Student: The target is Gem-associated protein 6, with this sequence: MSEWMKKGPLEWQDYIYKEVRVTASEKNEYKGWVLTTDPVSANIVLVNFLEDDSVSITGIMGHAVQTVEAVSEGDHTVREKLMDLFMSGDCKAYSHEDLEKKKSSLKKWLEKNHIPITEEGDSKRTLCVAGVLTIDPPYGPENCSSSNEIILSRVQDLIQGHLAASQ

The starting minibinder has this sequence: SPRLRIRIIKPDGSVEEYDLALTYPSYRRFLRLNANTRLGRRYLARVFGDEELARKVFEALKRAHHYKITVKGKEITVTITLP

Tutor: All the structures and outcomes we discuss are computed predictions, not laboratory measurements.

Student: What does T70I do? The binder's Thr70, on strand 3, only grazes the target's Val55.

Tutor: It is predicted to be helpful, and this variant becomes the working design. The binder shifts, and Ile70 rests against the target's Ser56. Isoleucine keeps the branched shape that suits a strand, and its larger nonpolar surface probably fits more closely.

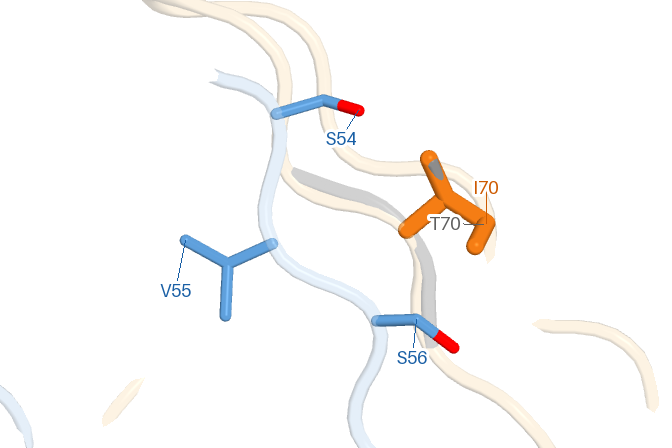
T70I, with the old side chain in gray, the new one in orange, and target residues Ser54, Val55 and Ser56 in blue. Here and below, any dashes link polar atoms that lie close in one sampled model; the text counts only contacts that most of the models share.

Student: What about R29E? Arg29, on binder helix 1, has no lasting contact with the target.

Tutor: The edit is predicted to be harmless, but brings no gain and is not kept. Glu29 finds no partner either, which may be why reversing the charge matters little. The pose shifts, bringing the binder's Ala35 against the target's Phe86.

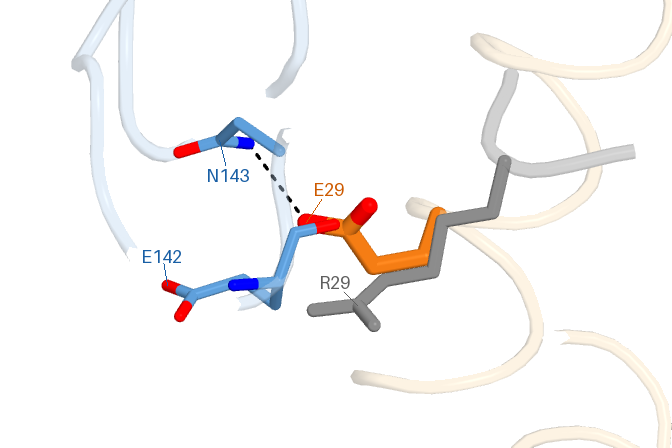
R29E, with target residues Glu142 and Asn143.

Student: On binder strand 3, Lys72 forms a salt bridge with the target's Asp52 and touches its Ser54. How does K72S fare?

Tutor: It is predicted to be harmless, and the working design keeps lysine. Ser72 hydrogen-bonds to Ser54, while a shift lets the binder's Arg28 pair with the target's Asp90. These contacts may offset the lost bridge.

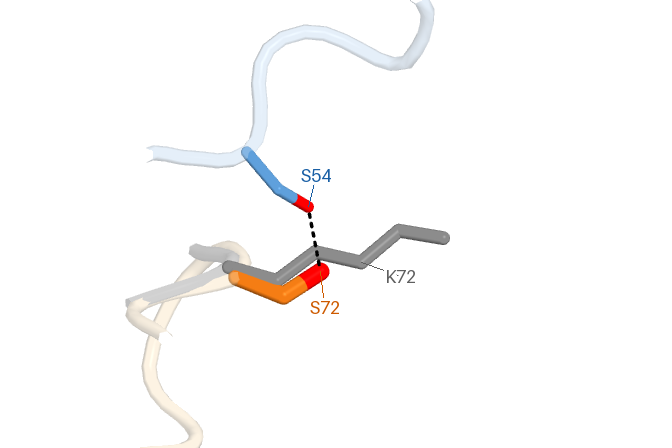
K72S, with target residue Ser54.

Student: And R28L? In the working design, Arg28 of helix 1 just brushes the target's Gly89.

Tutor: This too is predicted to be harmless, and it is left out. Leu28 skims the target's Leu85, Phe86, Gly89 and Asp90, while the binder moves and its Arg32 leaves Phe86. Such glancing contacts seem to add little.

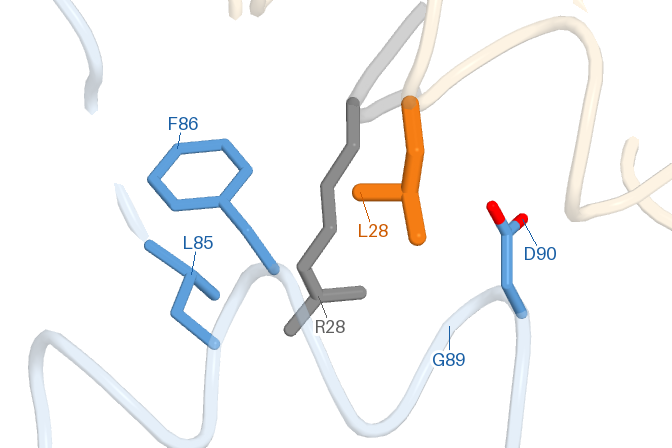
R28L, with target residues Leu85, Phe86, Gly89 and Asp90.

Student: The binder's Lys68, on strand 3, lightly touches the target's Ser56, Ile57 and Thr58. What happens with K68L?

Tutor: The swap is predicted to be harmless, and Lys68 stays. Leucine makes the same faint contacts, so it probably buries little extra surface. The pose changes, and the binder's Pro25 meets the target's Glu142.

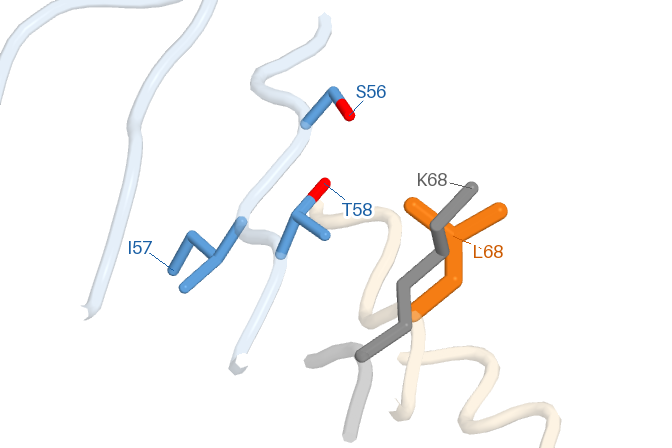
K68L, with target residues Ser56, Ile57 and Thr58.

Student: What about A35R? Ala35, on binder helix 1, hardly reaches the target's Asn43.

Tutor: It is predicted to be helpful and joins T70I in the working design. Arg35 lies against the target's Phe86, which the binder's Arg32 leaves as the pose shifts. The binder's Thr37 also meets the target's Val45, and its Arg38 forms a salt bridge with the target's Asp38. Arginine's length probably lets it reach a ring that alanine covers poorly, though the other new contacts may contribute.

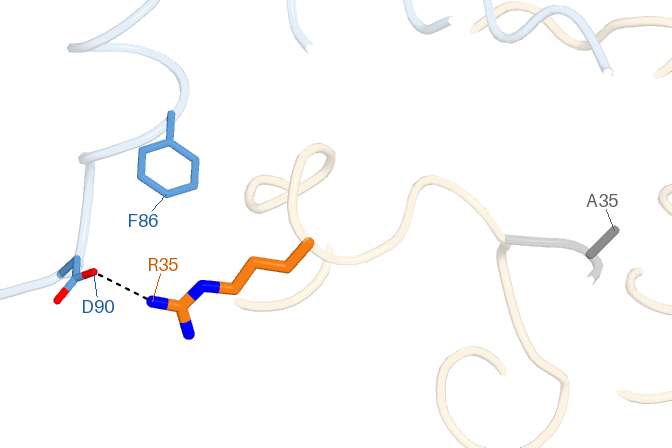
A35R, with target residues Phe86 and Asp90.

Student: Tyr27, on the same binder helix, makes no consistent target contact. What does Y27R do?

Tutor: It is predicted to be harmless and is not carried forward. Arg27 engages nothing consistently either, suggesting that this position lies outside the interface.

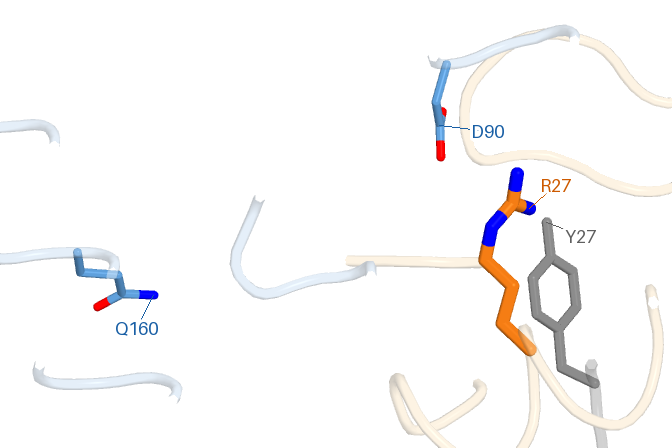
Y27R, with target residues Asp90 and Gln160.

Student: And N34V? The binder's Asn34, also on helix 1, sits against the target's Phe86.

Tutor: This edit is predicted to be helpful, so the working design becomes T70I/A35R/N34V. Val34 settles against the target's Ile57, and the binder shifts so that its Val71 reaches Phe86, although its Arg38 loses the salt bridge to the target's Asp38. A compact nonpolar side chain probably suits this hydrophobic patch better than an amide that needs hydrogen-bond partners.

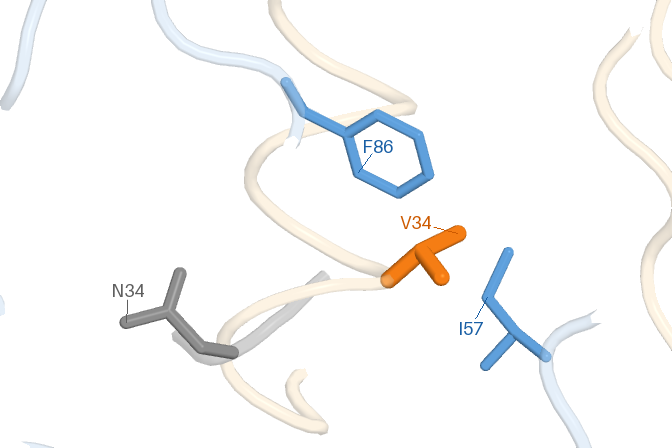
N34V, with target residues Ile57 and Phe86.

Student: Tyr43, on binder helix 2, has no stable target contact in the working design. How does Y43F fare?

Tutor: Removing the hydroxyl is predicted to be harmless, and tyrosine stays. In a shifted pose, Phe43 touches the target's Pro141, Glu142 and Gln156. The binder's Thr37 meets the target's Asn43, and its Arg42 forms a salt bridge with the target's Asp157. The contacts do not explain why no gain follows.

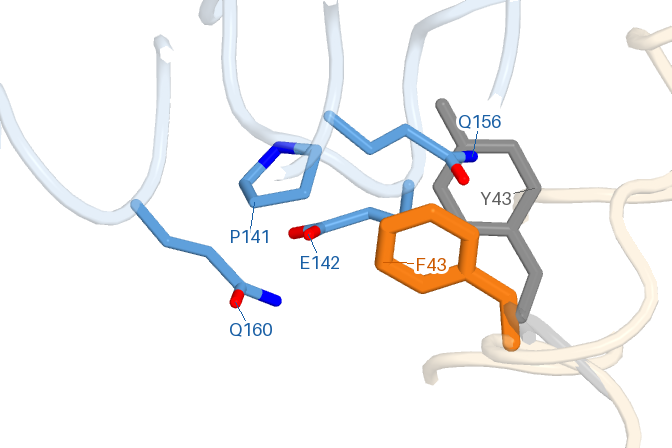
Y43F, with target residues Pro141, Glu142, Gln156 and Gln160.

Student: What if that same unengaged tyrosine becomes valine, in Y43V?

Tutor: That is also predicted to be harmless and is not adopted. Val43 holds no contact with the target. Since tyrosine, phenylalanine and valine fare alike, a ring seems unnecessary here.

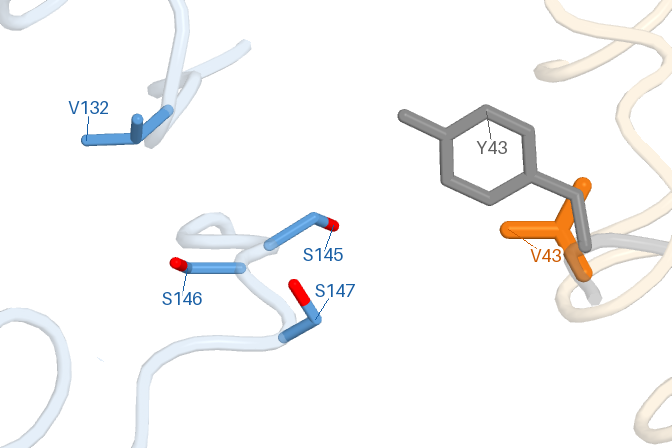
Y43V, with target residues Val132, Ser145, Ser146 and Ser147.

Student: Val71, on binder strand 3, shares a backbone hydrogen bond with the target's Val55 and leans on its Phe86. What about V71R?

Tutor: It is predicted to be harmless, and the working design retains valine. Arg71 keeps the backbone bond and adds a hydrogen bond to the backbone of the target's Leu85, while the binder's Arg35 takes up contact with Phe86. The strand pairing runs through the backbone, which probably explains the tolerance.

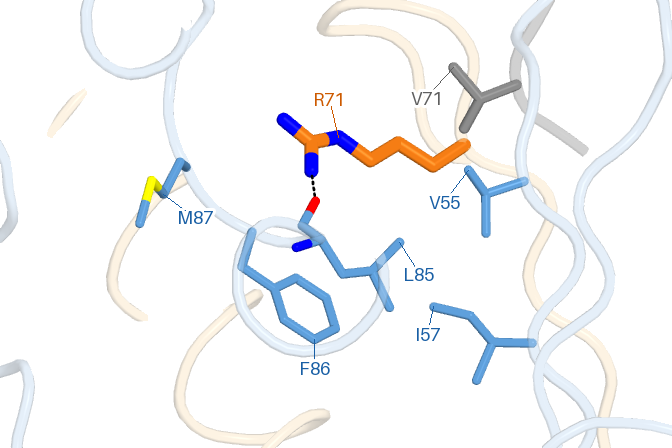
V71R, with target residues Val55, Ile57, Leu85, Phe86 and Met87.

Student: And R46N? Arg46, on binder helix 2, is only just in reach of the target's Glu149.

Tutor: The edit is predicted to be harmless and is set aside. Asn46 has no regular partner, while the binder's Arg35 and Arg38 touch the target's Phe86 and Thr134, respectively. The marginal contact with Glu149 apparently contributes little.

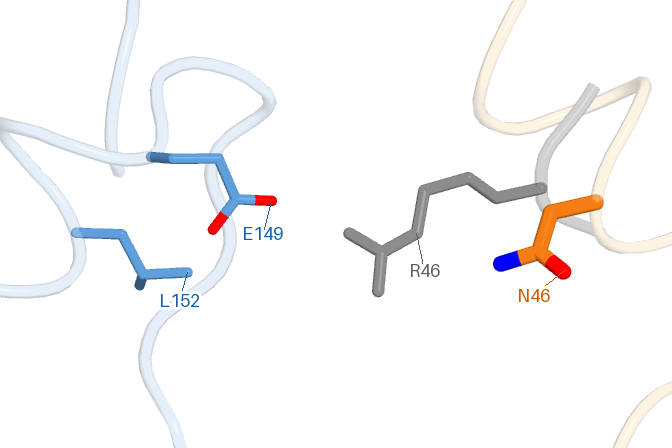
R46N, with target residues Glu149 and Leu152.

Student: The binder's Val34 rests on the target's Ile57. What does V34F do?

Tutor: It is predicted to be very harmful, so valine stays. Phe34 loses the Ile57 contact and merely grazes the target's Val45. The binder shifts, and its Val71 comes away from the target's Phe86. The ring is probably too bulky for the space valine occupies.

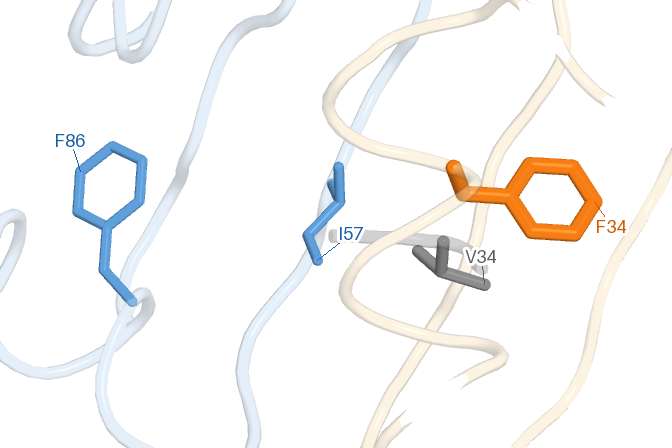
V34F, with target residues Ile57 and Phe86.

Student: Arg38, in a binder loop, now skims the target's Cys128 and Thr134. How does R38G fare?

Tutor: Losing the side chain is predicted to be harmless, and the working design is unchanged. The pose shifts, and Gly38 makes no lasting contact, so the arginine's light touches appear dispensable.

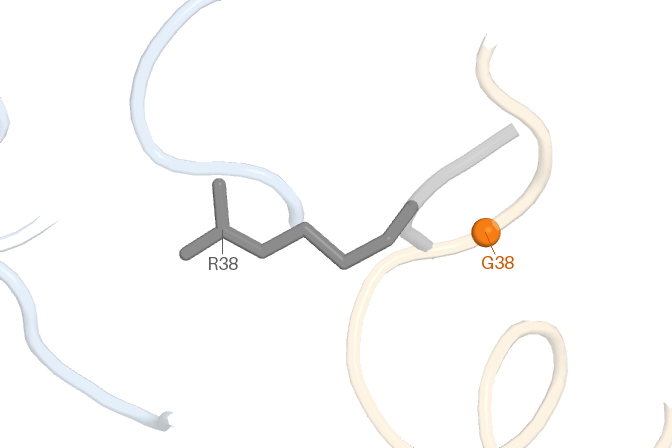
R38G, with no target residue close enough to be drawn.

Student: What about V34M, which replaces the binder's valine against the target's Ile57?

Tutor: It is predicted to be very harmful and is rejected. Met34 still touches Ile57, but the binder moves, and its Arg35 contacts the target's Phe86 while its Val71 loses hold. V71R tolerates a similar exchange, so that alone is unlikely to be the cause. More plausibly, methionine, like phenylalanine, is too large for the helix to sit well.

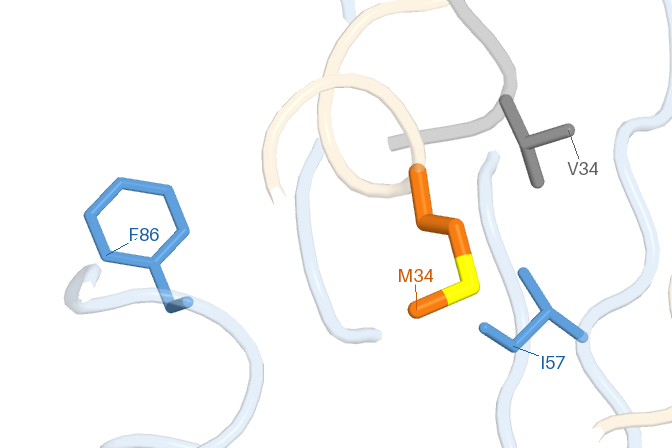
V34M, with target residues Ile57 and Phe86.

Student: Which design comes out best overall?

Tutor: T70I/A35R/N34V, which is predicted to be far better than the start and has a confidently modelled interface. Its sequence is: SPRLRIRIIKPDGSVEEYDLALTYPSYRRFLRLVRNTRLGRRYLARVFGDEELARKVFEALKRAHHYKIIVKGKEITVTITLP

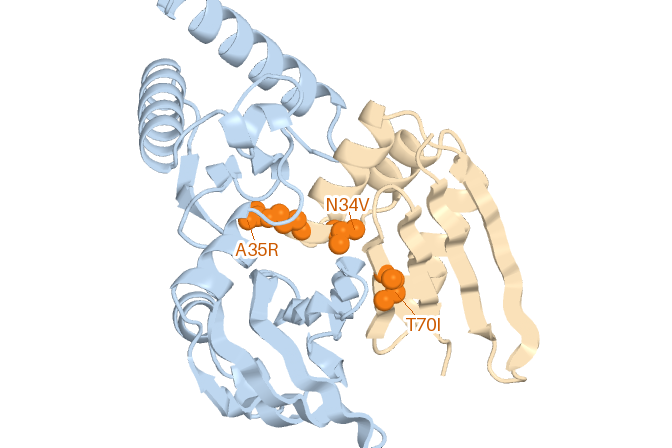
The final complex, with the target in pale blue, the binder in pale orange, and the side chains of T70I/A35R/N34V as orange spheres.

Student: So what does this target want from a binder?

Tutor: The predictions favor a strand paired with the target's own. The binder's His65, Tyr67, Ile69 and Val71 form backbone hydrogen bonds with the target's Met61, Gly59, Ile57 and Val55, respectively. Along that strand, isoleucine is preferred over threonine at binder position 70, against the target's Ser56. The binder's His66 hydrogen-bonds to the target's Tyr30, and its Lys72 pairs with the target's Asp52, although serine fares about as well there.

They also favor a helix seated on the target's hydrophobic patch around Ile57 and Phe86. The binder's Leu31 covers Phe86, and position 34 needs a small nonpolar side chain, such as valine, against Ile57. At binder position 35, long arginine is preferred over alanine. In the final model it touches the target's Leu35, hydrogen-bonds to the backbone of Met83 and Leu85, and forms a salt bridge with Asp122, despite the target's nearby Arg125. Just beyond the helix, the binder's Thr37 rests on the target's Asp38 and Val45.

Above all, the predictions argue against bulk at binder position 34, where polar asparagine also trails valine. They show little to gain from the substitutions tried at binder positions 27, 28, 29, 38, 43, 46 and 68, which lie at the edge of the interface or outside it.